The binder covered a patch of strands, the loops beside them and one face of a helix on a type II toxin-antitoxin HicA family toxin from Hymenobacteraceae. The patch mixed lysines and histidines with aliphatic side chains and exposed backbone.

Target sequence: MSNYRWKSPMTSKEVIKELNRNGWDFVSQKGSHKKYRKNGINCIVADHGNNNIPTGTLNSIKKSVSLAESKGEK

Starting binder: MSELIKVLKEILESLKKAASESYDGYLGEFFSSEEFIRLRKRLAKVAKQGSPMAQEAYEDLKNIWETRTMSIKDVIEFVQYTIAEIEKAMQ

Predicted complex (target, then binder):
Amino acid sequence: MSNYRWKSPMTSKEVIKELNRNGWDFVSQKGSHKKYRKNGINCIVADHGNNNIPTGTLNSIKKSVSLAESKGEK
Amino acid sequence: MSELIKVLKEILESLKKAASESYDGYLGEFFSSEEFIRLRKRLAKVAKQGSPMAQEAYEDLKNIWETRTMSIKDVIEFVQYTIAEIEKAMQ
Repeated sequence: MSNYRWKSPMTSKEVIKELNRNGWDFVSQKGSHKKYRKNGINCIVADHGNNNIPTGTLNSIKKSVSLAESKGEK
Repeated sequence: MSELIKVLKEILESLKKAASESYDGYLGEFFSSEEFIRLRKRLAKVAKQGSPMAQEAYEDLKNIWETRTMSIKDVIEFVQYTIAEIEKAMQ
């Protein structure tokens, strides 16, 4: 069962930590852009370290994460 | 200048225009616009016939547009980085 600790705001580093904690596989990196994959869903995140992710972008990441987790419940 | 770089530069300019008109630089409506869809189709055609680097760049951009996991500002930086990598590889 997944356990995401979402908050507002969140930094890039914190989001990546949540992906790692919850079993997302690191696929590749291009510059600061890191690609993660879980249950057939890719999530590409711009790693800006301790800088906050815009709220709209964070909500989109949460949506991608939710989709990946729902596919894993089969 | 290759057709890939030409298309990427057109996409970059379209993104820059959209970003200048947006508060947070993330516009779902822009990614769904007919102008941007036309540019995506050109990119897909050029990338399909391109190197593995070109194909990976297209697949990553497609994923970003479909999932919207990056702000327009971040997509601009991704495209700029991609253009620079391609230009460097041509040296």

The binder, a 91-residue minibinder, met this surface with its fourth and fifth helices and the loop between them. Helix 4 lay against the target's K35, N42 and I44, and helix 5 against its K30, G31, H33, A46 and H48. The loop reached target H33 and I44 as well as the helical residues T57, S60 and I61. Every structure and every change in binding described here came from a computer model, not from measurement.

## Trial 1: S71→T and F78→Y

With S71→T in the loop and F78→Y in helix 5, computed binding went up sharply. The backbone of binder S71 had hydrogen-bonded to target T57, whereas threonine, with its extra methyl group, rested against target P54. Tyrosine kept the phenylalanine's contacts with target K30 and H33. Binder E56 also gained a salt bridge to target K35, and binder M70 reached target V45. Neither edit could be credited alone, and both were carried forward in the running best.

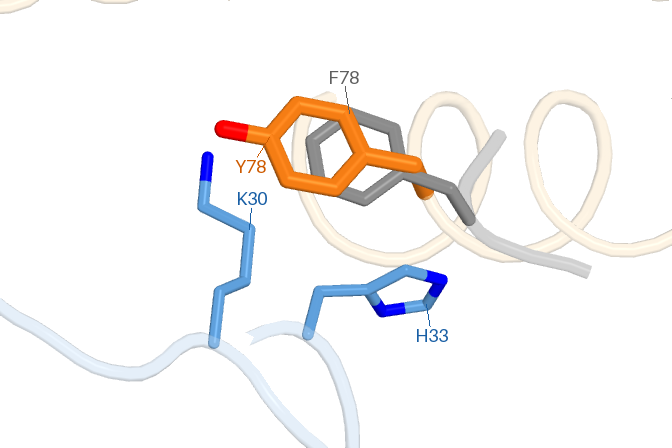
F78→Y beside target K30 and H33, with the old side chain in gray, the new one in orange and target residues in blue. Throughout, dashed lines are the polar contacts of just the one model drawn; the discussion ignores those that don't recur across predictions.

## Trial 2: N63→H

N63→H, in helix 4, sent computed binding steeply down. Histidine kept the asparagine's hydrogen bond to the backbone of target N42 and still touched target N42 and I44, so the contacts did not explain the loss. Asparagine stayed.

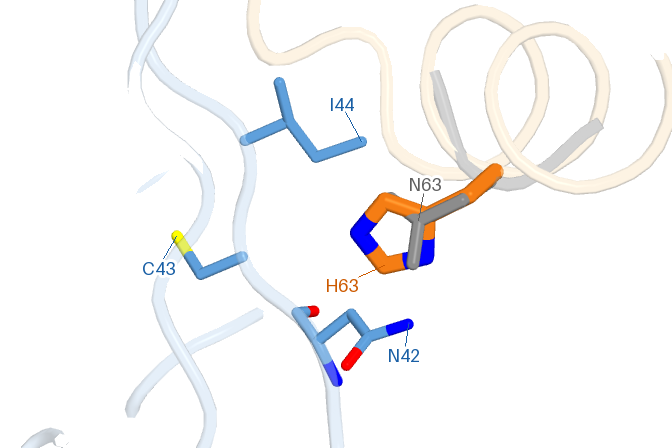
N63→H with target N42, C43 and I44.

## Trial 3: N63→D and T71→S

Computed binding fell a long way under N63→D and T71→S. Aspartate gave up the backbone bond to target N42, bonding instead to its side chain and pairing with target K35. Binder E56 switched from that lysine to target K30, and binder D60 lost close contact with target K35 and I44. Serine left target P54 and only grazed target T57. A third acid competing for one lysine may have hurt, as may the missing methyl group. Neither edit was kept.

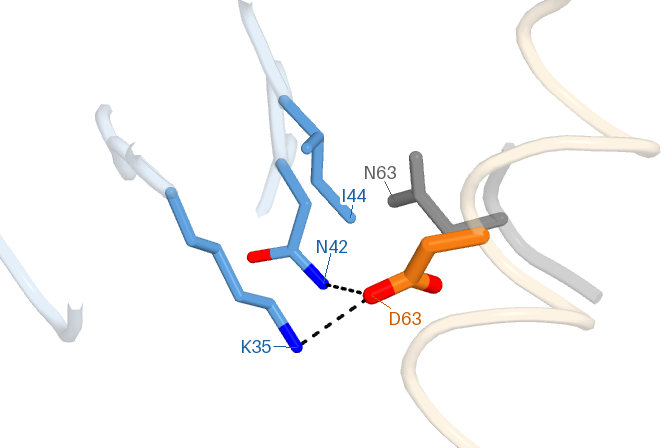
N63→D with target K35, N42 and I44.

## Trial 4: I64→G

I64→G, in helix 4, brought a large drop in computed binding. Isoleucine had lain against target I44, while glycine made no lasting contact. Binder M70 also lost target I44 and V45, and binder T69 its hydrogen bond to the target strand; new contacts with target T57 and S60 did not compensate. The isoleucine probably both covered a hydrophobic spot and braced the loop, and it was retained.

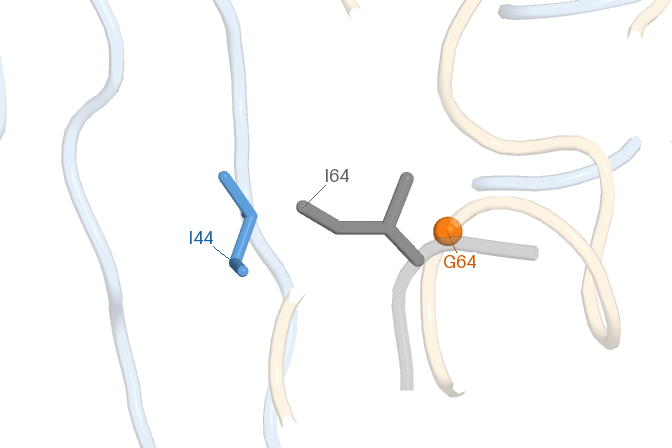
I64→G next to target I44.

## Trial 5: T67→D and Y78→Q

When T67→D was combined with Y78→Q, computed binding went far down. Binder T67, in helix 4, had only brushed target S60 and S64, while Y78 had lain against target K30 and H33. The variant could not be placed reliably, so its contacts were unknown. Either the added charge or the lost ring could have been responsible, and both edits were dropped.

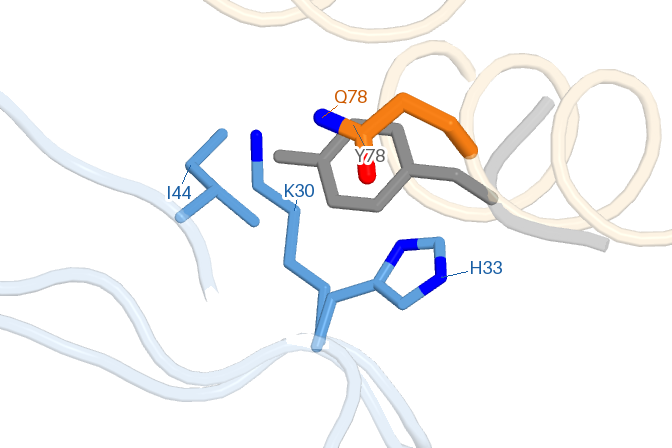
Y78→Q with target K30, H33 and I44.

## Trial 6: Y78→W

Y78→W left computed binding essentially level. Tryptophan met target K30 and H33 just as tyrosine had. An aromatic face suits both a lysine's long chain and a histidine ring, and a larger face apparently added nothing. The running best kept tyrosine.

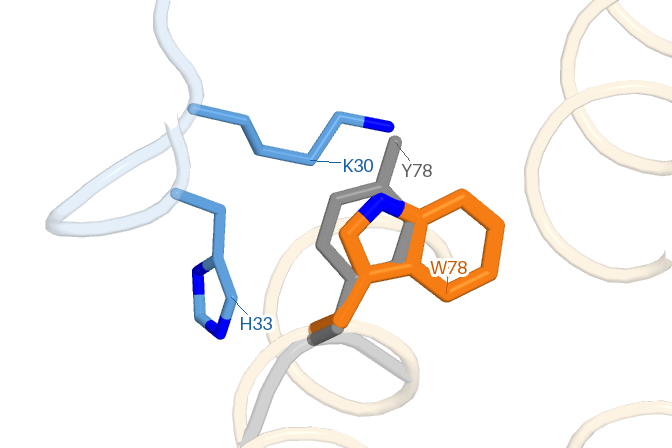
Y78→W beside target K30 and H33.

## Trial 7: T69→K

After the loop edit T69→K, computed binding plunged. Threonine had hydrogen-bonded to the backbone of target I44 and nestled against target I61. No trustworthy arrangement emerged for the variant, but a long, charged side chain plausibly could not fit where a short one had bridged strand and helix. The edit was discarded.

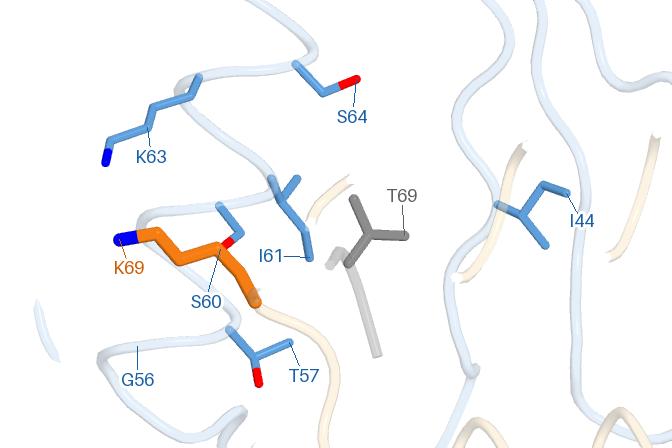
T69→K, with the variant laid onto the earlier design's pose, among target I44, G56, T57, S60, I61, K63 and S64.

## Trial 8: R68→Q

Computed binding held steady with R68→Q. Both residues hydrogen-bonded to target S60 through the binder's loop backbone, which probably explained why the side chain and its charge mattered little. Arginine remained.

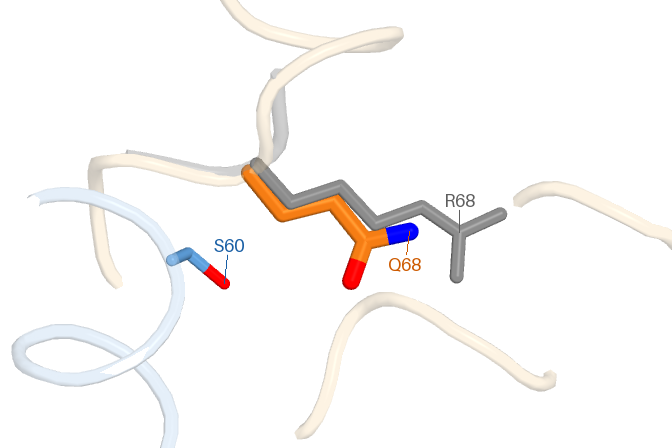
R68→Q near target S60.

## Trial 9: E85→R

The charge reversal E85→R, in helix 5, made no appreciable difference to computed binding. A salt bridge with target K30 gave way to two positive charges close together, and binder T82 lost its hydrogen bond to that lysine. Binder E56 and D60, however, now paired with K30, at the expense of contacts with target K35. These substitute partners may have absorbed the change. Glutamate was kept.

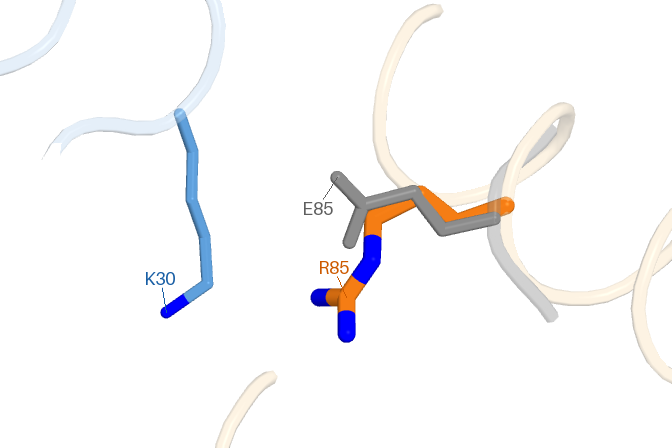
E85→R beside target K30.

## Trial 10: M70→L

With M70→L in the loop, computed binding went up. Leucine preserved the methionine's contacts with target H33, I44 and V45 and added target A46, while binder D74 settled against target H33. The branched, less flexible side chain seemed to fill this largely nonpolar site better. It joined the running best.

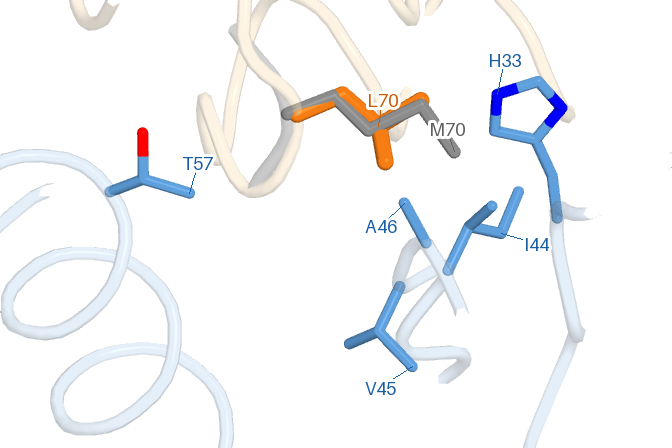
M70→L among target H33, I44, V45, A46 and T57.

## Trial 11: N63→L

N63→L produced no real shift in computed binding. Leucine could not make the asparagine's hydrogen bond to the backbone of target N42, but it lay against both that residue and target I44. Binder T69 gained contact with target S60, while binder E56 and D60 lost contacts with target K35. Nonpolar contact appeared to offset the polar losses, and the edit was not adopted.

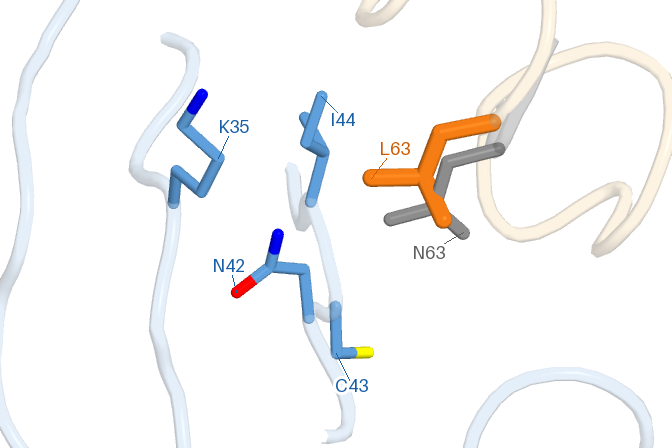
N63→L with target K35, N42, C43 and I44.

## Trial 12: N63→F and T69→D

Together, N63→F and T69→D took computed binding down. The binder shifted on the target. Phenylalanine lay against target C43 and I44 instead of bonding to target N42. Aspartate abandoned target I44 and I61 for target P54, G56 and T57, hydrogen-bonding to the last two. Binder L70 lost target H33 and I44, and binder R68 its bond to target S60. The new contacts seemed a poor trade for the loop's original seat, though the cause could have been either edit. Both were set aside.

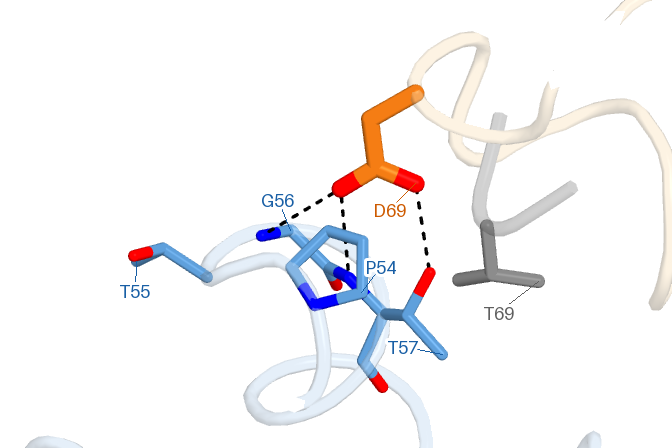
T69→D, with the old binder laid onto the new pose, near target P54, T55, G56 and T57.

## Trial 13: Y81→D

Computed binding rose with Y81→D, in helix 5. Tyrosine had touched target K30 and G31, and aspartate touched only K30. Binder D74 also exchanged a backbone hydrogen bond with target H33 for a side-chain one. An acid near the lysine may have improved the electrostatics, although no salt bridge formed between them. The edit was carried forward.

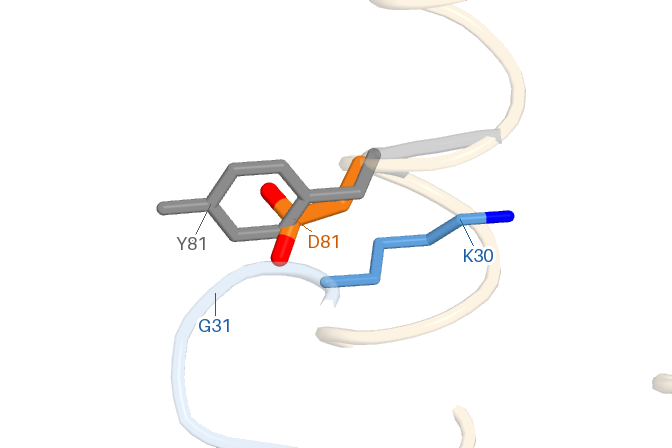
Y81→D beside target K30 and G31.

## Trial 14: G25→P and N63→L

Pairing G25→P with N63→L left computed binding about where it was. In helix 2, glycine had made no lasting contact, and proline just skimmed target P54. Leucine again traded the bond to target N42 for contact with target N42 and I44, and contacts with target K35 were again lost. Binder Y26 reached target G56 and binder E77 reached target H33, to no evident benefit. The running best stood.

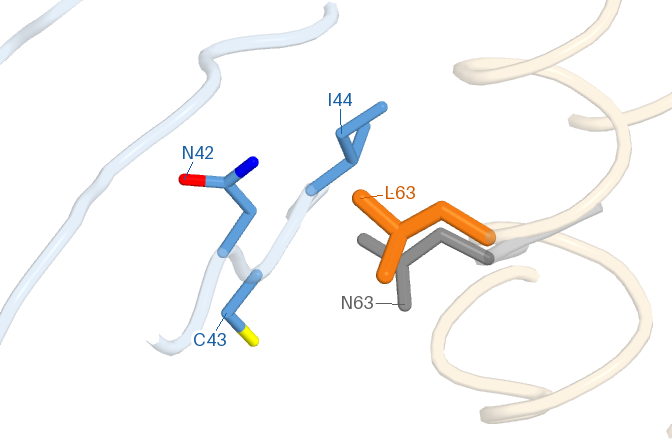
N63→L with target N42, C43 and I44.

## Trial 15: S22→G

Under S22→G, computed binding was practically unchanged. Neither residue at this loop position had a regular partner on the target, so there was little to gain or lose. Serine stayed.

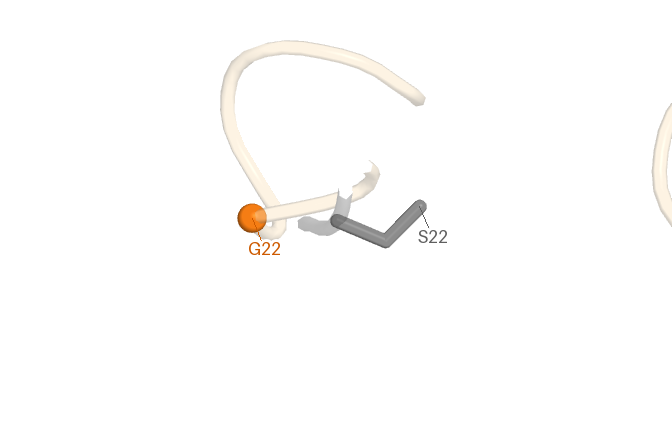
S22→G, with no target residue close enough to be drawn.

## Trial 16: T69→S

T69→S drove computed binding down heavily. Serine preserved the hydrogen bond to the backbone of target I44 but lost the contact with target I61. The two side chains differ by one methyl group, which suggested that the hydroxyl needed this nonpolar support beside it. Threonine was retained.

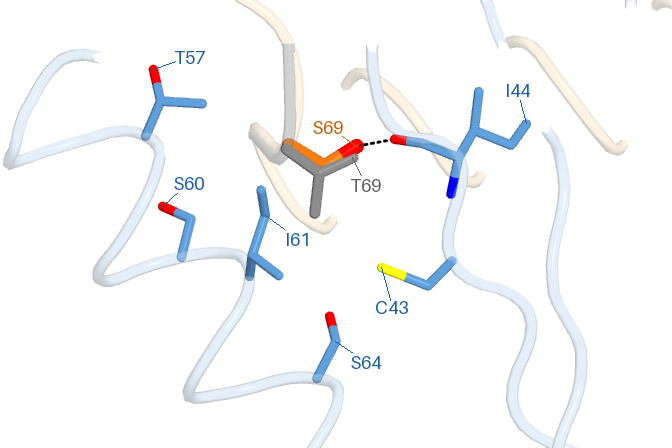
T69→S among target C43, I44, T57, S60, I61 and S64.

## Trial 17: T69→N and L70→M

A large fall in computed binding followed T69→N and L70→M. Asparagine still touched target I61, but hydrogen-bonded to that residue's backbone and to target S64 rather than to the strand at target I44. Methionine lost target A46, and binder D74 returned to a backbone bond with target H33. Undoing the gain of trial 10 probably cost something, and the redirected hydrogen bonding may have cost more. Neither edit was kept.

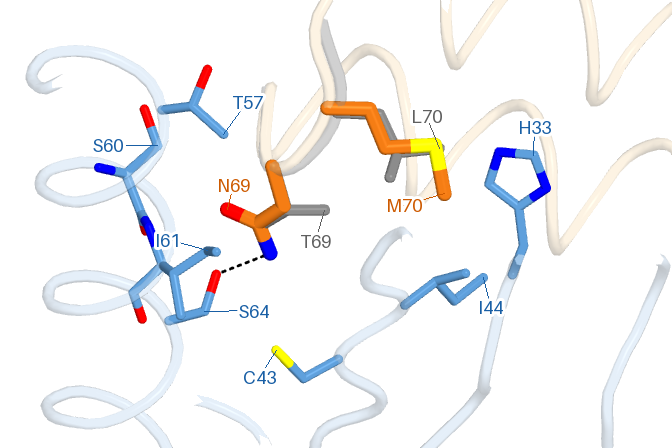
T69→N and L70→M among target H33, C43, I44, T57, S60, I61 and S64.

## Trial 18: K6→R and N63→L

K6→R with N63→L moved computed binding neither up nor down to any clear degree. Position 6, in helix 1, stayed clear of the target with either residue. Leucine once more lay against target N42 and I44, with the backbone bond and some contacts to target K35 lost. The running best was unchanged.

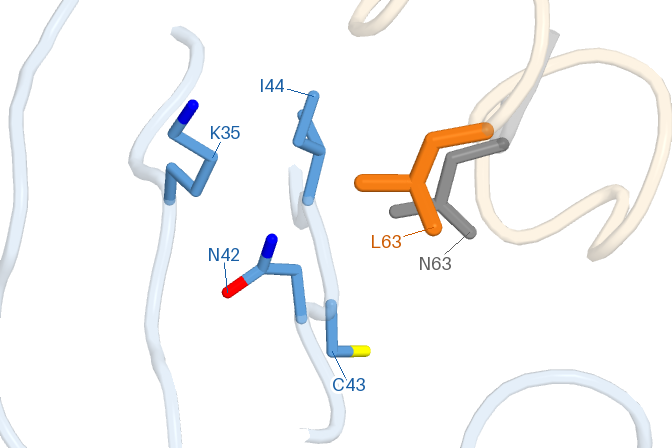
N63→L with target K35, N42, C43 and I44.

## The final design

The best design overall came from trial 13 and carried M70→L, S71→T, F78→Y and Y81→D. Its computed binding was far above that of the start, and its interface was predicted with confidence.

Final binder: MSELIKVLKEILESLKKAASESYDGYLGEFFSSEEFIRLRKRLAKVAKQGSPMAQEAYEDLKNIWETRTLTIKDVIEYVQDTIAEIEKAMQ

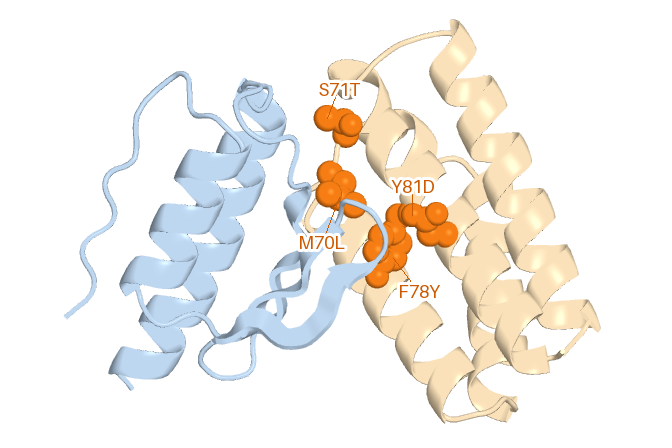
The whole final complex, with the target in pale blue, the binder in pale orange and side chains that differ from the start as orange spheres.

## What the target wanted

Above all, the predictions favored a closely fitted loop around the strand bearing target I44. Binder position 69 needed threonine, which offered both a hydroxyl to that strand's backbone and a methyl group to target I61; every replacement, alone or paired, lowered computed binding. Position 64 needed a hydrophobic side chain over target I44, and position 70 did better with leucine than methionine across target H33 to A46. Threonine at 71, against target P54, belonged to a favorable pair but was never tested alone.

Along helix 5, the predictions favored an aromatic residue at 78 against target K30 and H33, with tyrosine and tryptophan about equal, and aspartate over tyrosine at 81. Binder D74 bonded to target H33 and H48, and binder E56 and D60 paired with target K35, though none of the three was edited. Position 63 accepted asparagine or leucine, while 68 and 85 each tolerated a change of charge.

The edits to avoid, as predicted, were glycine at 64, histidine at 63, and serine or lysine at 69. Aspartate at 63, 67 or 69, phenylalanine at 63, asparagine at 69 and glutamine at 78 were suspect as well, but appeared only in unfavorable pairs.